The target is an NADPH-dependent FMN reductase-like domain-containing protein from Actinomycetes.

Target sequence: MTATPAAAGTVVEVVELVGNPRVGSRTRALADLVVRSLAETVEADGRAAPDGIRLGVPVVIELGDAVGVTFGAEVARASAPVEDPFGVVRRAGLLVVATPTYKATYSGLLKLFLDHLSQGDLAGVAAVPVAIASAPAHRDAVATALRDLLVELGADVPTPTVALLESEVADQEEHVRRWVGTYAATLGASLARASEPVGAQT

Starting binder sequence: MEKEVKKALEFLKEKGIPYSEEFLKELKKQVKEFKSGKALYPPIIFENEEGQTVFFVFMKDEETGEITLGFEMYTKEELDEFD

Modelled complex:
Amino acid sequence: MTATPAAAGTVVEVVELVGNPRVGSRTRALADLVVRSLAETVEADGRAAPDGIRLGVPVVIELGDAVGVTFGAEVARASAPVEDPFGVVRRAGLLVVATPTYKATYSGLLKLFLDHLSQGDLAGVAAVPVAIASAPAHRDAVATALRDLLVELGADVPTPTVALLESEVADQEEHVRRWVGTYAATLGASLARASEPVGAQT
Amino acid sequence: MEKEVKKALEFLKEKGIPYSEEFLKELKKQVKEFKSGKALYPPIIFENEEGQTVFFVFMKDEETGEITLGFEMYTKEELDEFD
Repeated sequence: MTATPAAAGTVVEVVELVGNPRVGSRTRALADLVVRSLAETVEADGRAAPDGIRLGVPVVIELGDAVGVTFGAEVARASAPVEDPFGVVRRAGLLVVATPTYKATYSGLLKLFLDHLSQGDLAGVAAVPVAIASAPAHRDAVATALRDLLVELGADVPTPTVALLESEVADQEEHVRRWVGTYAATLGASLARASEPVGAQT
Repeated sequence: MEKEVKKALEFLKEKGIPYSEEFLKELKKQVKEFKSGKALYPPIIFENEEGQTVFFVFMKDEETGEITLGFEMYTKEELDEFD
């Protein structure tokens, strides 16, 4: 007699926060790939999440997704607004924060958004920083800066940044596969800690 | 005029960025909707013929109810780098 693995395991709320000022960016695509690859590995590897942790469908916040007014009288771009985006980020179990590099660091839109969070607001959040950069020095700088910001806001950042050069984006599936293979267990442990309720479990 | 609209216009004036009547209408609408709790995010984009783009971000301080307004601006060259 074999019990079906419980679909009643903990579903981790996943949020992708994308700092690219352009919608549908390579930055967004890389964040999506990281989430999908982690979800596949966590579901397949019971040792990474032995208590039946599953990643939920991500809520995606693209900071460049805006209601626009362009040169003509037309209002451009329909938007898909996210209700209470700061609350959504604070309540994430897994927060994937993805940015292009701008002036050797993360984007100004991302900084503007995160500046509305206080020190400690991301307590209980496991965060994965993601970045794309044009040059190795900028990749290393943005990876460090984004990690440091998330830690300052209180997130657990248990893994290195997924940081690709623009030249590496064509091979992003292999890069992400290797990263997931190395770090999924570490991240799974962090997610298991974040999923534990305060006080006794009954 | 709402103080958030005034702040946005002062930013544009400080940066020497002209704005259209349509932009002003949209800015006023978004501020009103945000204050009523209907629209929370996304930001408003303003784009001119020189290719400058301004993002306005409206947040609400949950303790005081005060609307906070942030601004980020990119030139066309900068935006092209964000492919």

Nothing here rests on measurement; every structure and every effect on binding is a prediction.

What the E72W variant does to predicted binding, relative to the starting design, is reduce it. Glu72, on the binder's third strand, lies against target Gly108 and Leu109. With tryptophan there, the binder can no longer be placed reliably on the target. The indole may be too bulky for so close an approach, and the starting design remains the current lead.

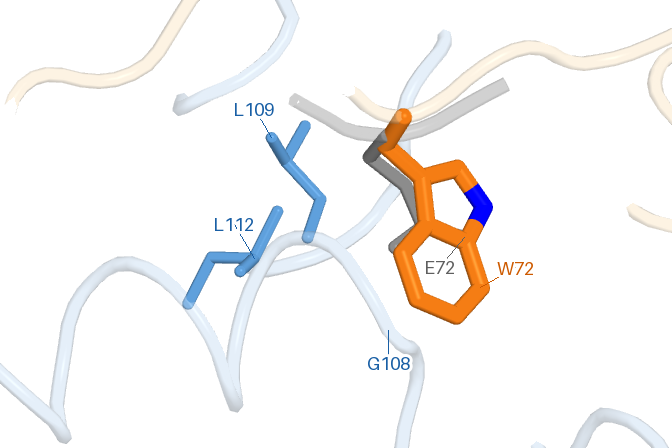
E72W beside target Gly108, Leu109 and Leu112, with the old side chain gray, the new one orange and target residues blue. Dashes in these pictures mark polar contacts in a single prediction; only those that persist from model to model count as bonds in the text.

If I had to sum up the prediction for P43F in a word, it'd be neutral. Pro43, on the first strand, touches target Ala66 and makes a backbone hydrogen bond with Val67. Phenylalanine reaches further, to target Leu63 and Phe113, but that bond goes, and binder Tyr41 loses target Leu63 and Pro85. The gains and losses seem to cancel, and proline stays.

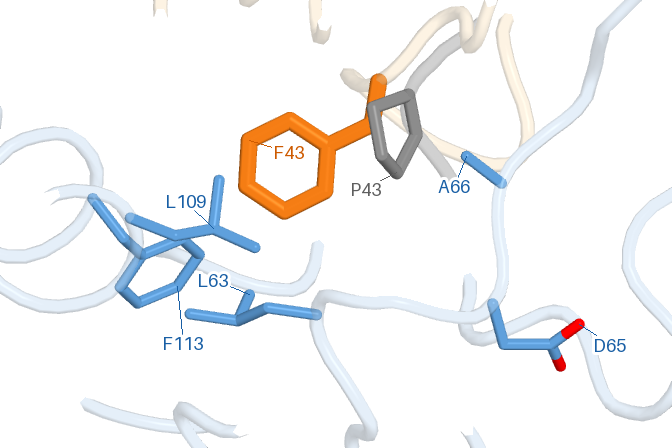
P43F with target Leu63, Ala66 and Phe113.

Introduced into this binder, E22F/I45E/E47F is a setback for predicted binding. In the current lead, Glu22 on the second helix touches target Val69, while Ile45 and Glu47 pair the first strand with the target backbone at Val67 and Val69. The variant has no convincing bound arrangement. I suspect the charge placed beside target Ala66, but the three mutations cannot be separated.

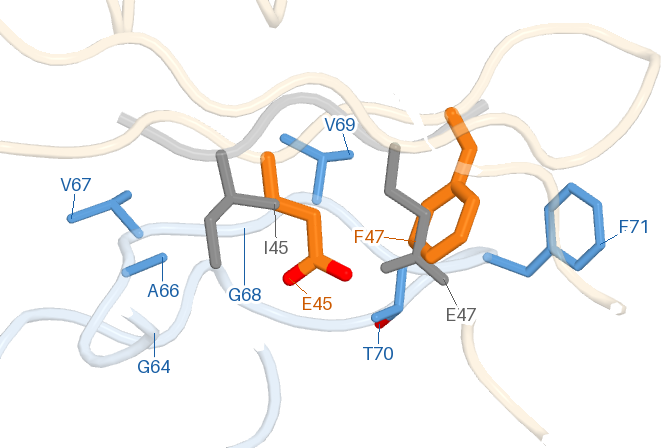
I45E and E47F along target residues Gly64 to Phe71.

Computed for Y41F: essentially unaltered binding. Tyr41, on the first strand, sits among target Leu63, Pro85 and Phe113, with a backbone hydrogen bond to Val82. Phenylalanine settles against target Pro85 and Phe86 instead. Either ring apparently suits this hydrophobic patch, and the mutation is not kept.

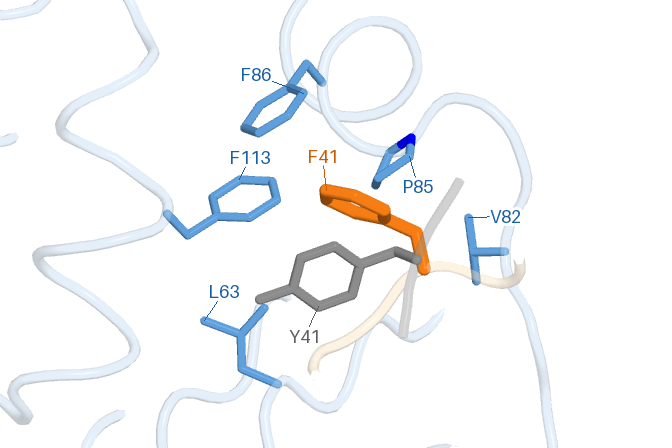
Y41F among target Leu63, Val82, Pro85, Phe86 and Phe113.

What G70I does to the modelled binding is weaken it. Gly70, on the third strand, only grazes target Leu112, and the isoleucine variant cannot be positioned with any certainty. There may be no room for a branched side chain, or the binder's fold may need the glycine; the contacts don't say which.

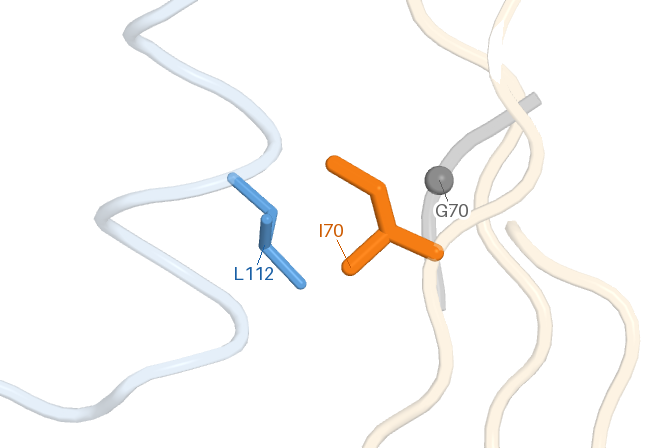
G70I next to target Leu112.

For F55Y, my one-word reading of the prediction is neutral. Phe55, on the second strand, contacts target Pro21, Gly64 and Leu109. Tyrosine keeps Leu109 and exchanges the other packing for a hydrogen bond to the Pro21 backbone. That looks like an even trade, and the current lead keeps phenylalanine.

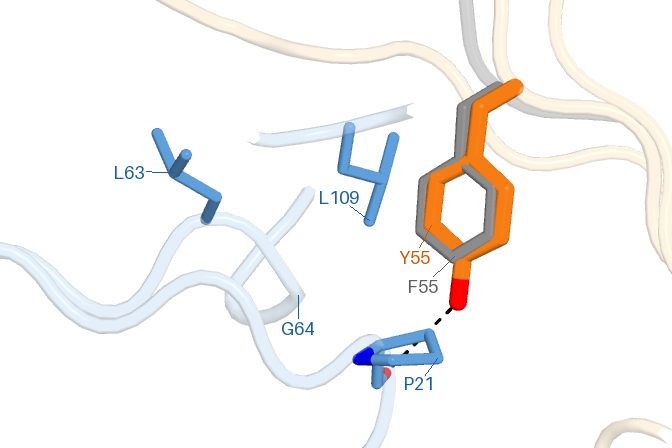
F55Y with target Pro21, Gly64 and Leu109.

Placed in the second helix, E26M is a neutral change for predicted binding. Glutamate leans on target Val69, whereas methionine lies over Val67 and Gly68. A nonpolar side chain is reasonable company for those valines, but it seems only to move the contact along the target strand, and it is not adopted.

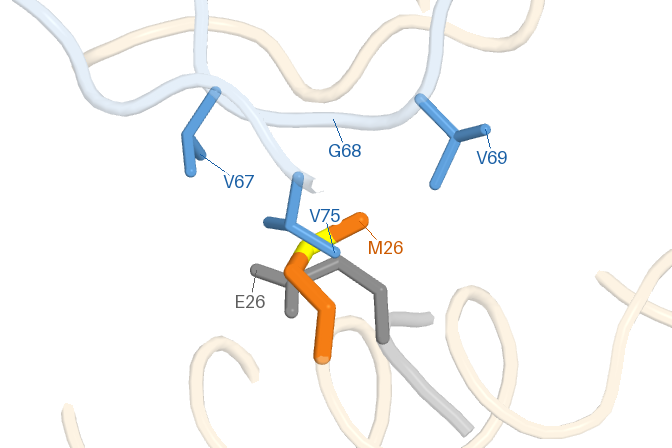
E26M beside target Val67, Gly68 and Val69.

The computed result for I45L/E72G/D83A is weaker binding, with no dependable model of the complex. The mutations alter binder Ile45, which pairs with the target strand, strip away the Glu72 side chain that meets target Gly108 and Leu109, and shorten the terminal Asp83, which only brushes target Ser25 and Arg26. Leucine and glycine both favor strands less than the residues they replace, which could matter, though no single mutation can be blamed.

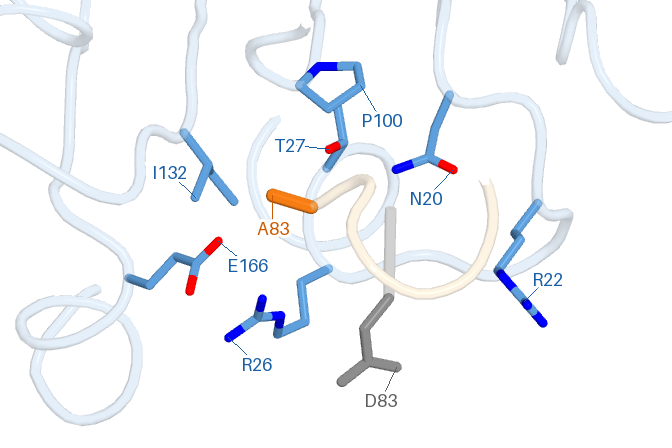
D83A near target Arg22, Arg26 and Thr27, with the variant laid onto the earlier design's pose.

What E62Y does to predicted binding is essentially nothing. Glu62, in a binder loop, forms a salt bridge with target Arg90 but also sits near the like charge of Asp84. Tyrosine hydrogen-bonds to Asp84 and rests against Arg90. Relief of the repulsion probably offsets the lost salt bridge, and glutamate stays.

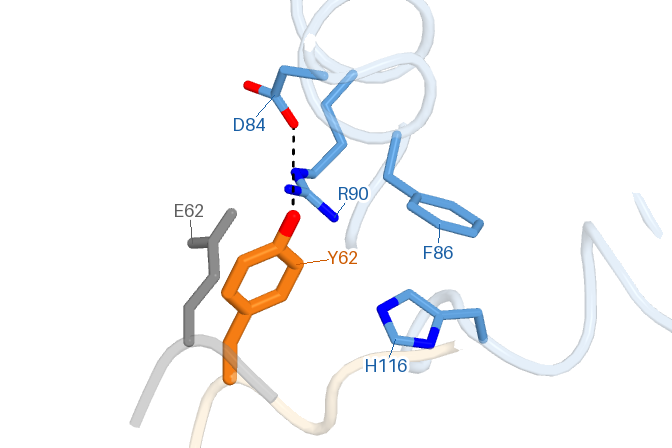
E62Y with target Asp84 and Arg90.

In a word, the prediction for E78A is neutral. Glu78, on the third helix, both touches and hydrogen-bonds to target Tyr102. Alanine retains the contact without the bond, which suggests that this bond is worth little, as is common when water can compete for it. The current lead is unchanged.

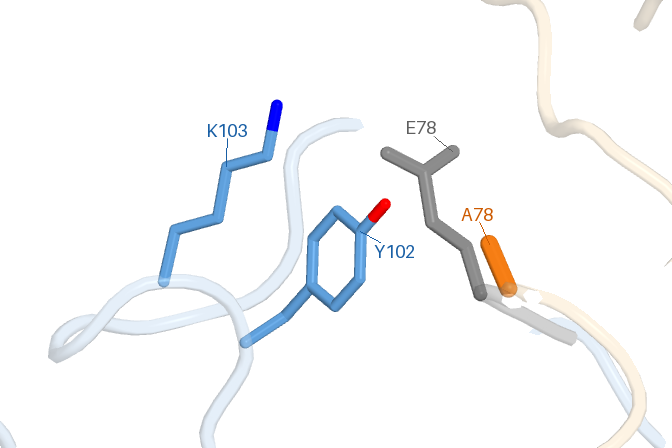
E78A beside target Tyr102 and Lys103.

Introduced at the binder's C-terminus, D83S makes no real difference to expected binding. Aspartate hardly engages the target, while serine makes backbone hydrogen bonds with target Arg26 and Thr27, further hydrogen bonds to Arg26 and Glu166, and a contact with Ile132. These contacts don't explain the lack of gain, although a mobile chain end may hold them only loosely. The mutation is left behind.

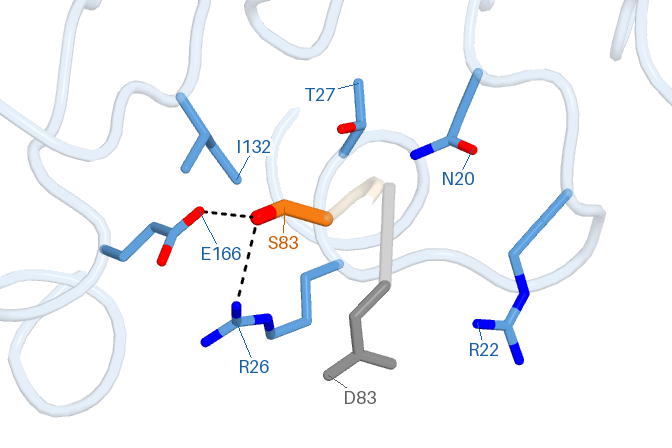
D83S with target Arg26, Thr27, Ile132 and Glu166.

Computed for L79M: tighter binding to the target. Leu79, on the third helix, rests on target Pro21 and hydrogen-bonds through its backbone to Arg22. Methionine preserves both interactions and also packs against Arg22. Its longer, unbranched side chain can plausibly follow the aliphatic part of the arginine, adding contact without giving any up. This variant becomes the current lead.

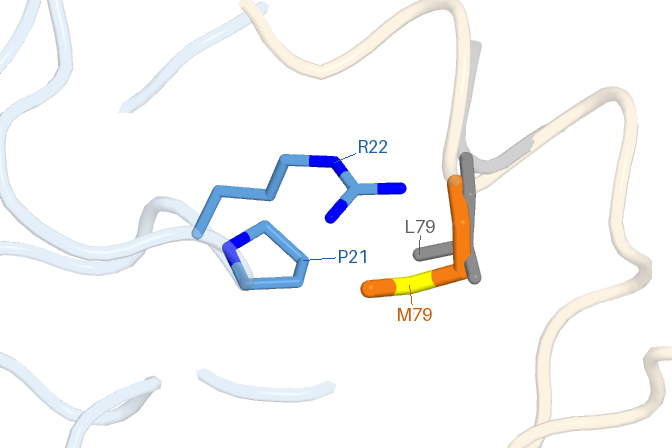
L79M against target Pro21 and Arg22.

What P43I/E49L/F71W does, relative to the new lead, is leave predicted binding about where it was. Binder Ile43 keeps proline's contact with target Ala66 and its backbone bond to Val67. Leu49, in a binder loop, meets target Phe71 as glutamate did, and the binder's own residue 71, on the third strand, still only skims target Leu112. Binder Tyr41 and Pro42 pick up some packing, but the mutated residues find no new partners, and none is kept.

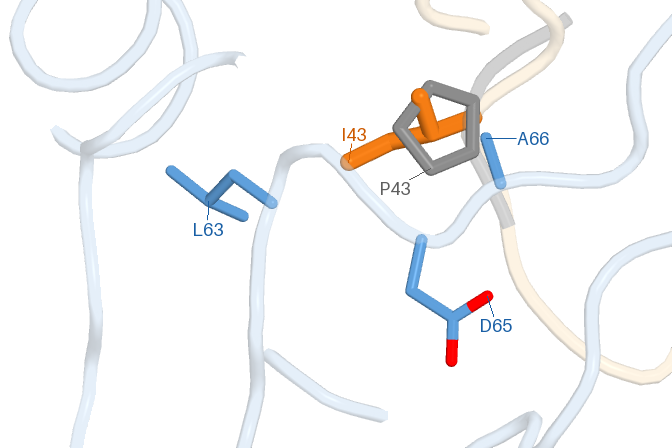
P43I with target Leu63, Asp65 and Ala66.

If V57W gets one word, it's neutral, going by the prediction. Val57, on the second strand, touches target Leu112; tryptophan spreads across Leu63, Leu109, Leu112 and Phe113. This hydrophobic surface appears to have room for an indole, and the contacts leave it unclear why the broader coverage earns nothing. Valine stays.

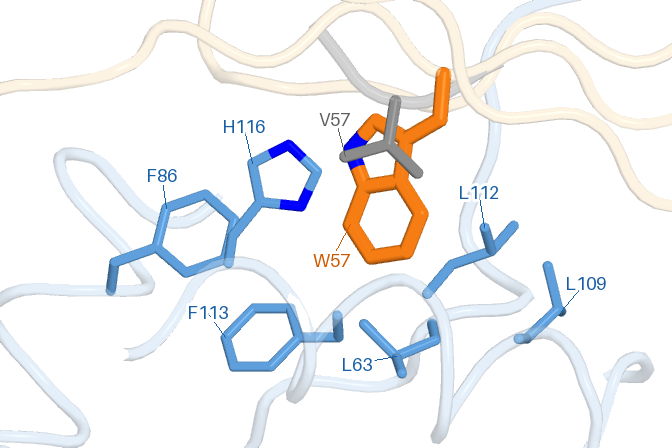
V57W among target Leu63, Leu109, Leu112 and Phe113.

Introduced into the current lead, Q30E/N48Y/E72Y sets predicted binding back. On the second helix, residue 30 trades packing against target Val67 for a salt bridge with Arg77. Residue 48, on the first strand, remains at the fringe of target Phe71, and Tyr72 keeps target Gly108 while shifting from Leu109 to Leu112. Binder Ile45 and Glu49 also lose their contacts with target Gly68 and Phe71, respectively. An aromatic at position 72 is again a suspect, though here it is not isolated.

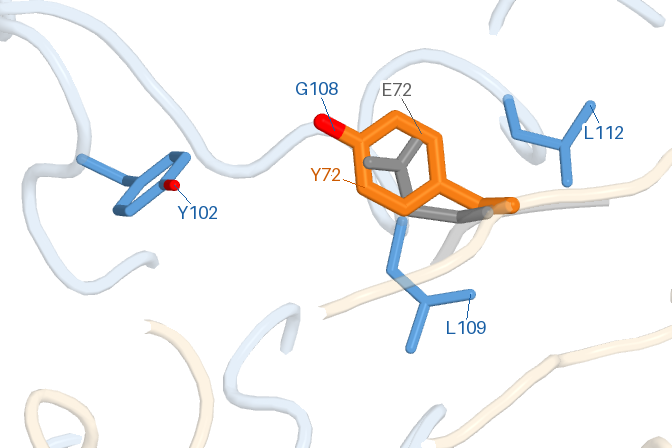
E72Y with target Gly108, Leu109 and Leu112.

For K38P/P43V/E78D, the computation gives tighter binding. Lys38, in the loop before the first strand, has no lasting target contact, whereas proline rests on target Glu83, and neighboring binder Ala39 gains a backbone hydrogen bond with target Asp84. Val43 keeps the backbone bond to target Val67, and Asp78 holds target Tyr102 as glutamate did.

Elsewhere, binder Phe23 reaches target Phe71, while binder Gln30 and Ile45 give up contacts around target Val67 and Gly68. Proline may steady the loop in a useful shape, but the credit belongs to the set, and all three mutations join L79M in the current lead.

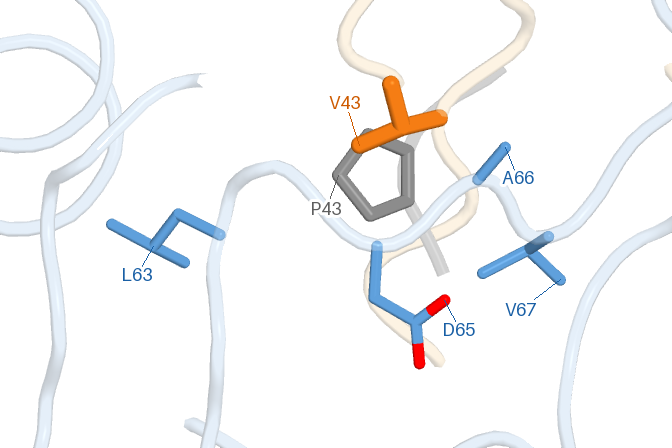
P43V beside target Leu63, Ala66 and Val67.

What P42L does to predicted binding is improve it, by a large margin. Pro42, on the first strand, scarcely reaches target Val67 in the current lead, and leucine makes no persistent contact at all. The change shows up nearby: binder Leu40 exchanges its packing on target Glu83 for a backbone hydrogen bond, and now lies against Asp84 and Phe86. The recently gained contacts of binder Ala39 and Phe23 disappear.

My inference is that removing the proline ring frees the backbone to seat the preceding loop better. The mutation is carried into the current lead.

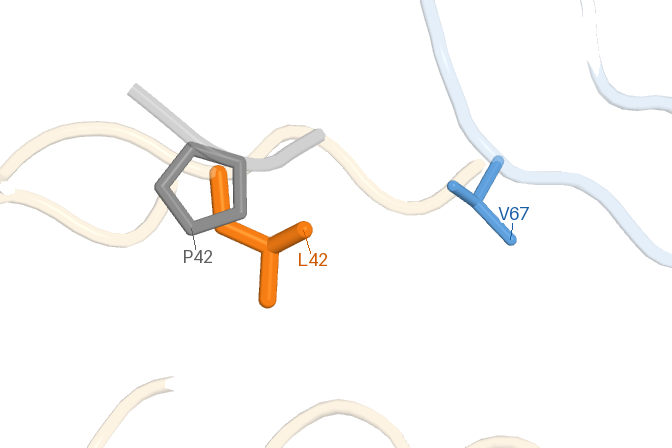
P42L near target Val67.

Summed up in a word, E22G/E47L/N48S is predicted to be neutral. Binder residues 22 and 48 go from marginal contact to nothing steady. Leu47 keeps the packing on target Thr70 and the backbone bond with Phe71, but loses the one with Val69. Meanwhile, binder Lys60 gains a backbone hydrogen bond to target His116, and binder Asp80 a salt bridge with target Arg22. These shifts may balance, and the variant is not adopted.

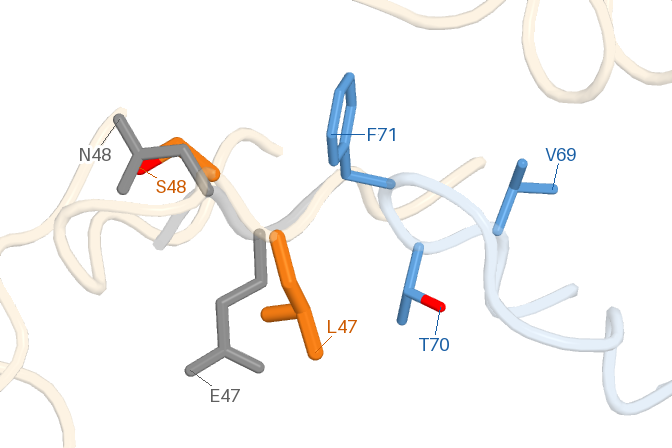
E47L and N48S along target Val69, Thr70 and Phe71.

The best design overall carries K38P/P42L/P43V/E78D/L79M. It is predicted to bind far better than the starting design, and its interface is modelled with confidence.

Final binder sequence: MEKEVKKALEFLKEKGIPYSEEFLKELKKQVKEFKSGPALYLVIIFENEEGQTVFFVFMKDEETGEITLGFEMYTKEDMDEFD

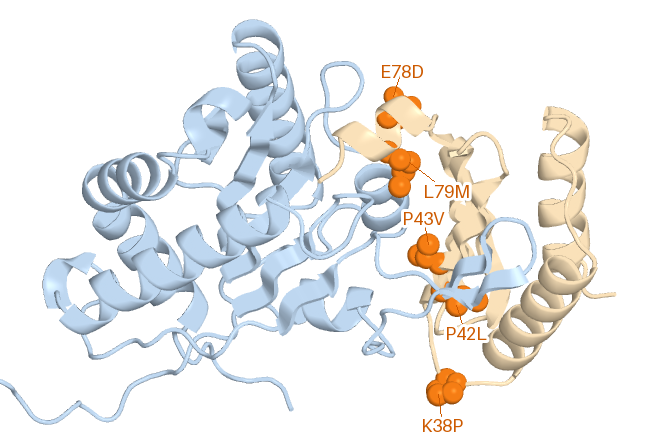
The whole final complex, with the target pale blue, the binder pale orange and the side chains that differ from the start as orange spheres.

The predictions favor a binder that pairs a strand with target Val67, Val69 and Phe71, here through the backbones of Val43, Ile45 and Glu47. Beside that pairing, they favor nonpolar side chains over the target's hydrophobic surface: an aromatic at binder position 41 against target Leu63, Pro85, Phe86 and Phe113, another at 55 against Leu109, and hydrophobic residues at 57 and 59 against Leu112. Extra bulk at 43 or 57 is tolerated without reward.

Around target Pro21, Arg22 and Tyr102, the preferred design uses binder Tyr74 and Phe82, with a flexible methionine in place of leucine at 79; the hydrogen bond from position 78 appears dispensable. Against target Glu83 to Phe86, backbone shape seems to matter most. The best arrangement has proline at binder position 38 and leucine replacing proline at 42, with Leu40 both hydrogen-bonded and packed.

The predictions argue against tryptophan at binder position 72 and isoleucine at 70. Less certainly, since the evidence comes from combined mutations, they also discourage replacing Ile45 or putting glycine or tyrosine at 72. Added contacts alone are a poor guide to predicted binding on this target, so it pays to check how a mutation changes the seating of its neighbors.